An arginine in a loop, flanked by a second arginine and close to a glutamate, marks this site on a helix-turn-helix domain-containing protein from an unclassified Synechococcus. Nearby helices add several methionines among their polar side chains.

Target sequence: MDTPQQWVAESEAAELLAIKNSTIRTMRRDRRLEPGTHWIYATGTPNGPVTYNVTAIRESMAQRTKEMVAAEAQRRAALRKEKQDSIETFSNDPSVRAGS

Starting nanobody: QVKLEESGGGSVQTGGSLRLTCAASGRTDSIYRMGWFRQAPGKEREFVSGINWLSGSPGYADSVKGRFTISRDNAKNTVDLQMNSLKPEDTAIYYCAAKISLGGSVSERYFQYWGQGTQVTVSS

Nothing here comes from an assay: structures and effects on binding are all computed. Numbering is sequential along each chain and follows no antibody scheme. Each variant is built on, and compared with, the best design so far, called the template.

Binder L54, in CDR2, rests against target M68 and A71. Would L to F at position 54 make a stronger or a weaker candidate for binding?

Prediction: Neither; it seems equivalent, so the template stays. F54 touches M68 but not A71, while binder Y32 and I100 gain hydrogen bonds to target E67 and R64, respectively. The gains and the loss may cancel.

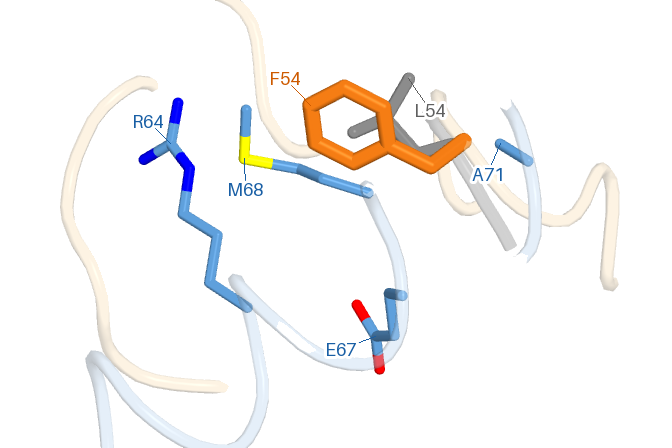
L to F at position 54, with the old side chain gray, the new one orange, and target R64, E67, M68 and A71 blue. These views use one predicted model apiece and draw its polar contacts as dashes; the text counts only contacts that most of the models share.

Binder S101, in CDR3, only grazes target R31, R32 and E34. Hypothetically, would S to G at position 101 make binding worse or better?

Prediction: Better, and G101 joins the template. Glycine itself makes little contact, but binder S30 and Y32 gain hydrogen bonds to target R64 and E67, and binder I100 settles against target R32. Some packing on target A71 and E34 is lost. A more flexible backbone may let the neighbours fit more closely.

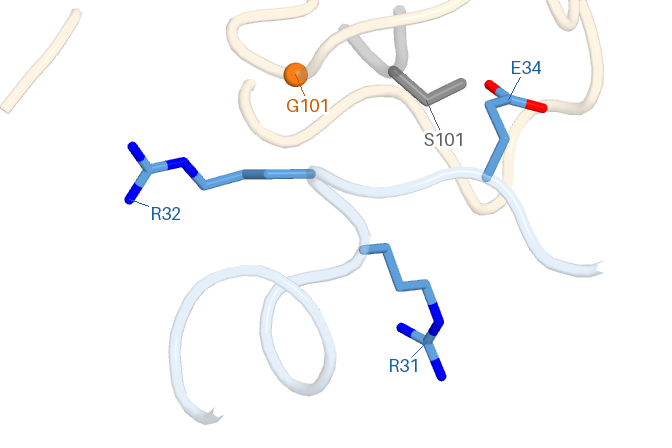
S to G at position 101, with target R31, R32 and E34.

Binder I100, in CDR3, lies against target R32 and makes a backbone hydrogen bond to target R64. Before I to L at position 100 goes on the order sheet, does it hurt binding?

Prediction: Yes, binding suffers, and I100 stays. No reliable pose emerges. The two side chains are the same size, so their different branching may matter here.

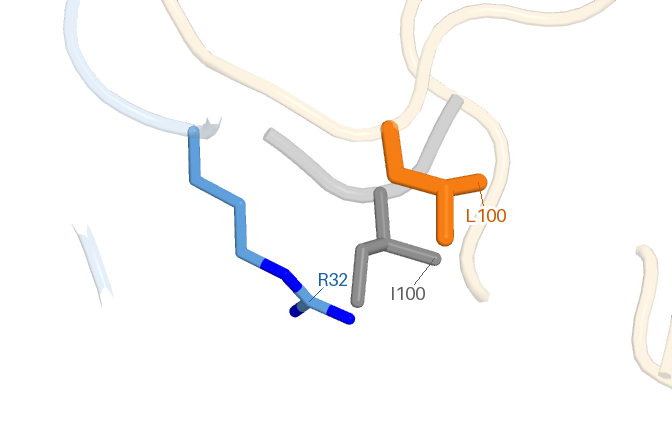
I to L at position 100, with target R32.

Binder L102, in CDR3, pairs its backbone with that of target R32 and nestles against target H38, S60 and M61. Would L to H at position 102 make a stronger or a weaker candidate?

Prediction: Far weaker, it seems, and the edit is dropped. The variant cannot be placed with confidence. A polar ring probably suits this partly greasy surface poorly.

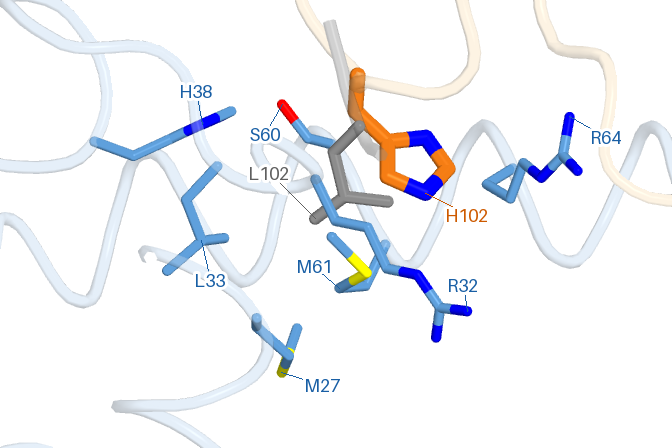
L to H at position 102, with target residues including R32, H38, S60 and M61.

Binder L102 therefore still sits against target H38, S60 and M61. Would L to W at position 102 make binding worse or better?

Prediction: Far better, and W102 is carried forward. It contacts target M27, R32, M61 and R64, keeps the backbone pairing with R32 and adds a backbone hydrogen bond to S60. The pose shifts: binder S30 switches its bond from target R64 to R32, and binder N52 and S55 close on target E67 as binder L54 loses contact. The broad indole plausibly covers the methionines and the arginine stems more fully.

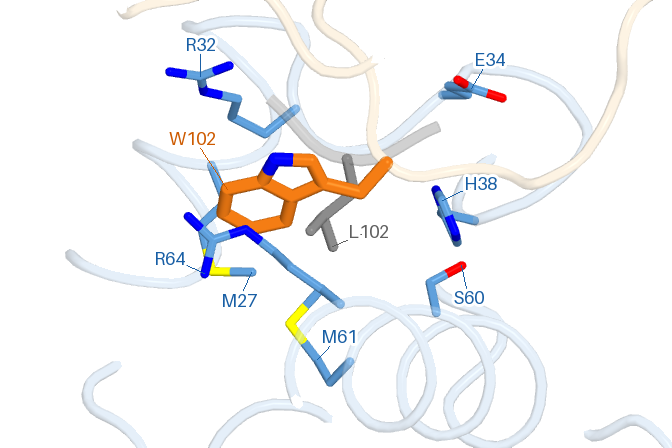
L to W at position 102, with target residues including M27, R32, M61 and R64.

Binder Y110, in CDR3, leans on target E34 and hydrogen-bonds to the backbone of target P35. Does Y to K at position 110 hurt binding?

Prediction: Yes, badly, so Y110 stays. The pose becomes uncertain. A positive charge near a glutamate apparently cannot replace the fit and hydrogen bond of tyrosine.

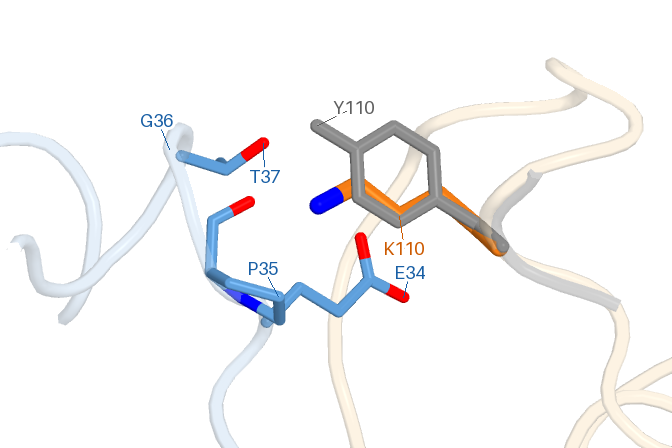
Y to K at position 110, laid onto the template's pose, with target E34, P35, G36 and T37.

With binder Y110 still against target E34 and P35, would Y to W at position 110 make a stronger or a weaker candidate?

Prediction: Much weaker, it seems, and the template is unchanged. There is no dependable pose to inspect. Tryptophan is also aromatic, but its bulk and differently placed hydrogen-bond donor may not match this loop.

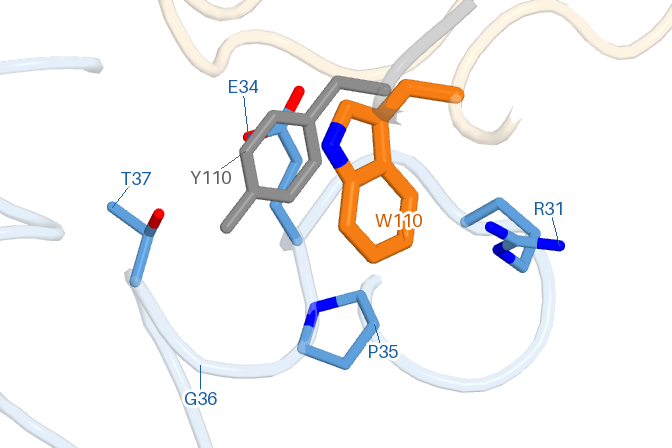
Y to W at position 110, with target R31, E34, P35, G36 and T37.

In the shifted pose, binder I100 touches target R31 and makes a backbone hydrogen bond to target R32. Hypothetically, would I to E at position 100 make binding worse or better?

Prediction: Far worse, and the edit is discarded. Despite the neighbouring arginines, no convincing pose appears. The cost of partly burying a carboxylate, or repulsion from target D30, could be responsible.

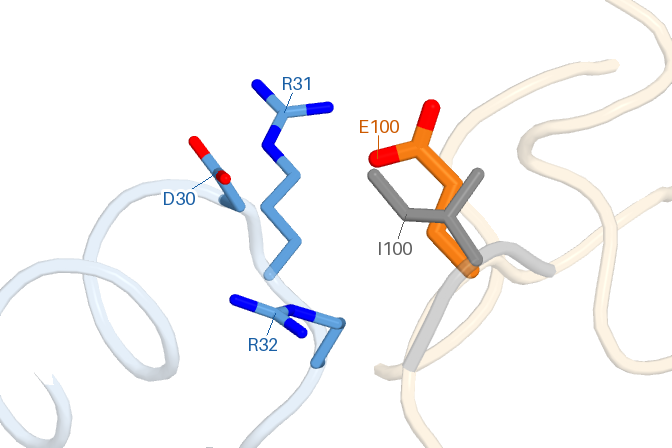
I to E at position 100, with target D30, R31 and R32.

Binder G101 just brushes target R31, R32 and E34. Before G to K at position 101 is ordered, does it hurt binding?

Prediction: Yes, severely, so G101 stays. The binder's placement is unresolved. Lysine may crowd a turn that favors a small residue, and it would bring positive charge toward the arginines.

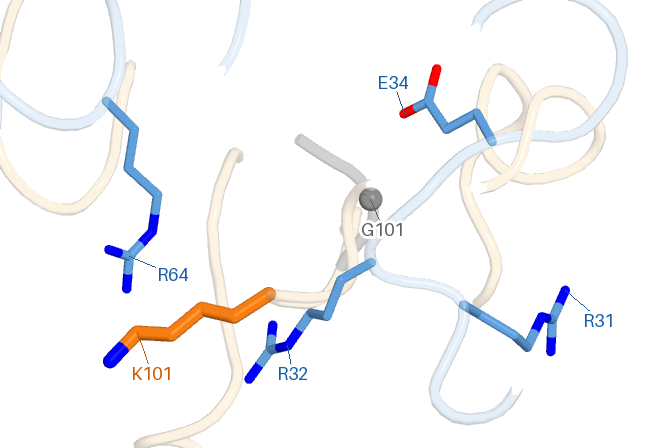
G to K at position 101, laid onto the template's pose, with target R31, R32, E34 and R64.

Binder R33, in CDR1, scarcely reaches target Q63. Would R to A at position 33 make a stronger or a weaker candidate?

Prediction: Far weaker, it seems, and R33 stays. No trustworthy pose remains. So faint a contact does not explain the loss; perhaps arginine supports the binder's own loops.

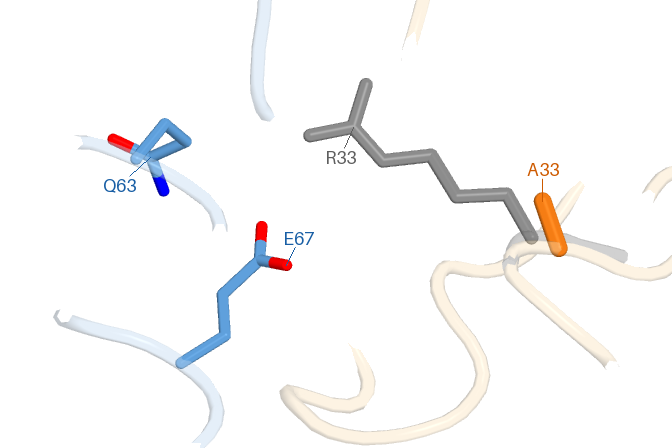
R to A at position 33, with target Q63 and E67.

Starting again from binder R33 and its light touch on target Q63, would R to H at position 33 make binding worse or better?

Prediction: Far worse, and the template stands. H33 has no stable target contact, although binder L54 regains target M68 and A71, and binder G101 pairs backbones with target R31. These gains leave the decline unexplained.

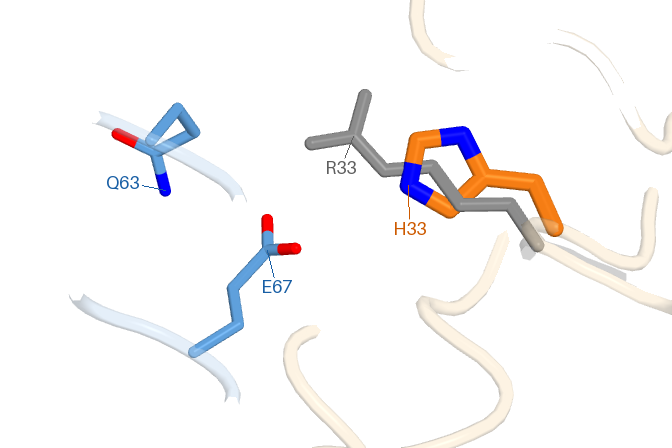
R to H at position 33, with target Q63 and E67.

Binder Y110 offers its ring to target E34 and a hydrogen bond to target P35. Does Y to F at position 110 hurt binding?

Prediction: Yes, greatly, and Y110 is retained. F110 lies against both residues but lacks the hydrogen bond. Since only the hydroxyl is removed, that precisely placed group is probably what all the replacements here are missing.

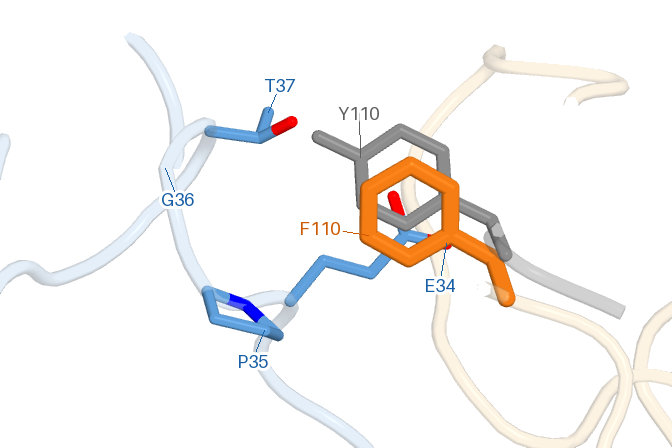
Y to F at position 110, with target E34, P35, G36 and T37.

Binder N52, in CDR2, touches target E67 and hydrogen-bonds to it. Would N to Y at position 52 make a stronger or a weaker candidate?

Prediction: Stronger, it seems, and Y52 enters the template. The hydrogen bond goes, but the ring spans target Q63 and E67, one helical turn apart. Wider packing may outweigh a bond for which water competes.

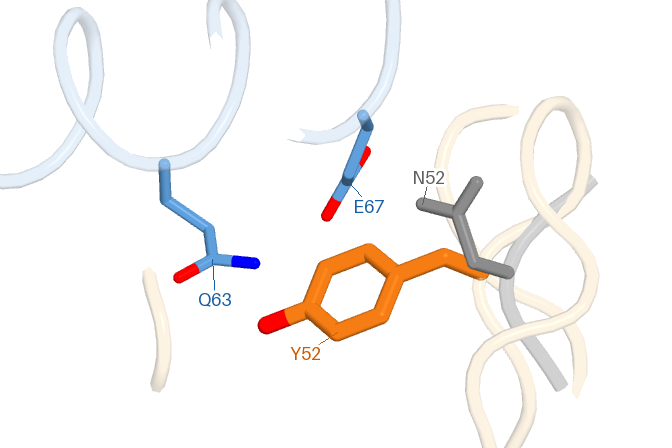
N to Y at position 52, with target Q63 and E67.

Binder W102 contacts target M27, R32, M61 and R64. In this template, would W to L at position 102 make binding worse or better?

Prediction: Worse, so W102 stays. Leucine keeps the backbone bonds to target R32 and S60 but no longer reaches M27 or R64, and binder I100 loses its bond to R32. This supports the idea that the indole's reach matters.

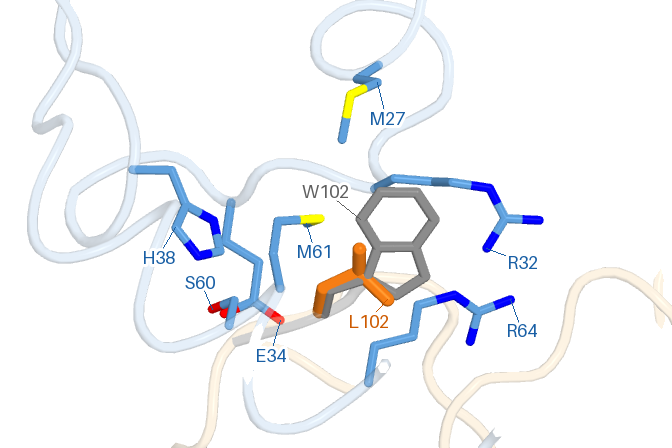
W to L at position 102, with target residues including M27, R32, M61 and R64.

Binder K99, in CDR3, forms a salt bridge with target E34. Before K to L at position 99 goes on the order sheet, does it hurt binding?

Prediction: Yes, binding suffers heavily, and K99 stays. The variant has no reliable pose. Leucine cannot pair with the glutamate, which suggests that the salt bridge is an anchor.

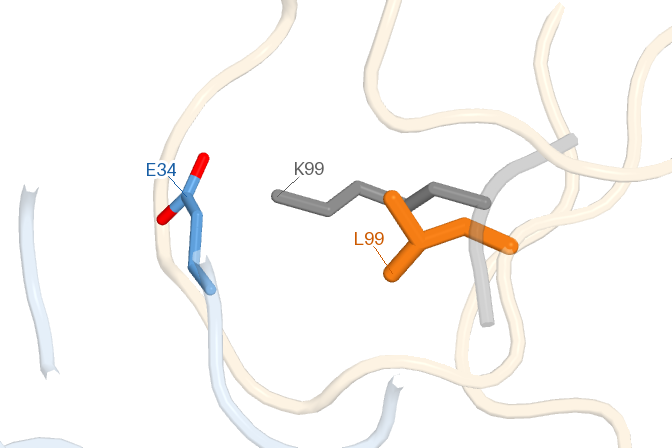
K to L at position 99, with target E34.

Binder G103, in CDR3, makes a backbone hydrogen bond to target E34. Would G to Q at position 103 make a stronger or a weaker candidate?

Prediction: Much weaker, it seems, so G103 remains. Q103 presses against target E34 and H38, but the backbone bond and the salt bridge from binder K99 both disappear. The added side chain probably disturbs the arrangement around the glutamate.

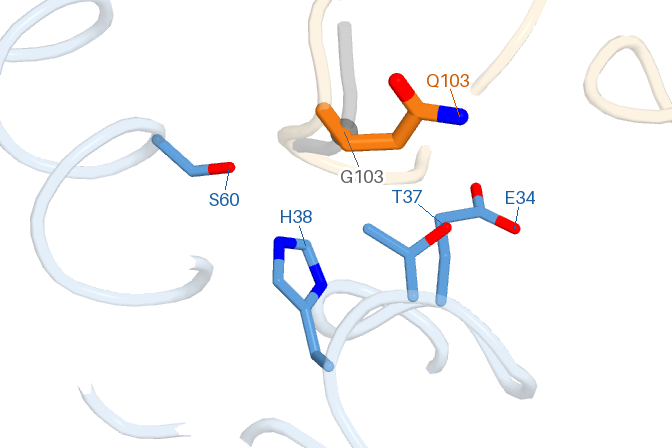
G to Q at position 103, with target E34, T37, H38 and S60.

Binder I100 still rests on target R31, with a backbone hydrogen bond to target R32. Hypothetically, would I to R at position 100 make binding worse or better?

Prediction: Neither, and the template keeps I100. R100 preserves both contacts and bonds to the backbone of target D30, while binder G101 pairs backbones with R31. Placing positive charge close to R32 may offset these gains.

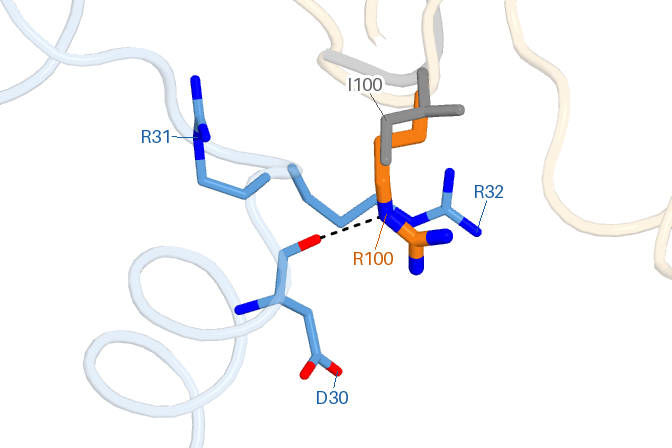
I to R at position 100, with target D30, R31 and R32.

The best design combines S to G at position 101, L to W at position 102 and N to Y at position 52. It is predicted to bind far better than the starting nanobody, with a confidently modelled interface.

Final sequence: QVKLEESGGGSVQTGGSLRLTCAASGRTDSIYRMGWFRQAPGKEREFVSGIYWLSGSPGYADSVKGRFTISRDNAKNTVDLQMNSLKPEDTAIYYCAAKIGWGGSVSERYFQYWGQGTQVTVSS

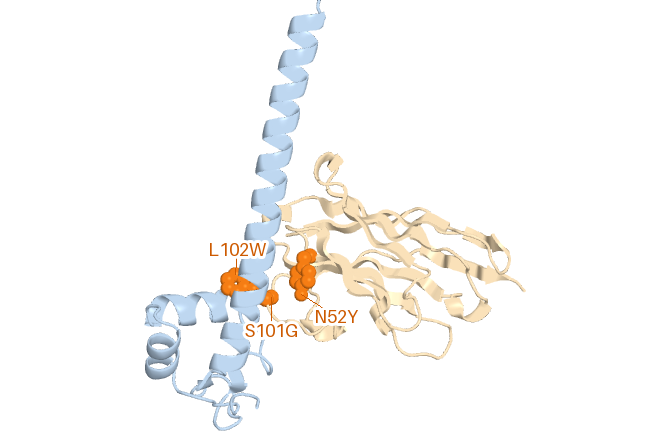
The final complex, with the target pale blue, the binder pale orange and the side chains that differ from the start as orange spheres.

The predictions favor a binder whose CDR3 follows the target loop from R31 to P35. Binder position 102 does best with a large, mostly nonpolar aromatic that reaches target M27, M61 and R64. Around target E34, they favor the binder's K99 for its charge, G103 for its lack of a side chain and Y110 for its ring and hydroxyl. Elsewhere on the binder, glycine suits position 101, isoleucine or arginine suits 100, and tyrosine at 52 covers the target helix, while 54 accepts leucine or phenylalanine.

The same predictions argue against histidine at binder position 102, leucine or glutamate at 100, long side chains at 101 or 103, and disturbing K99 or Y110. They also favor keeping binder R33, even though it hardly meets the target.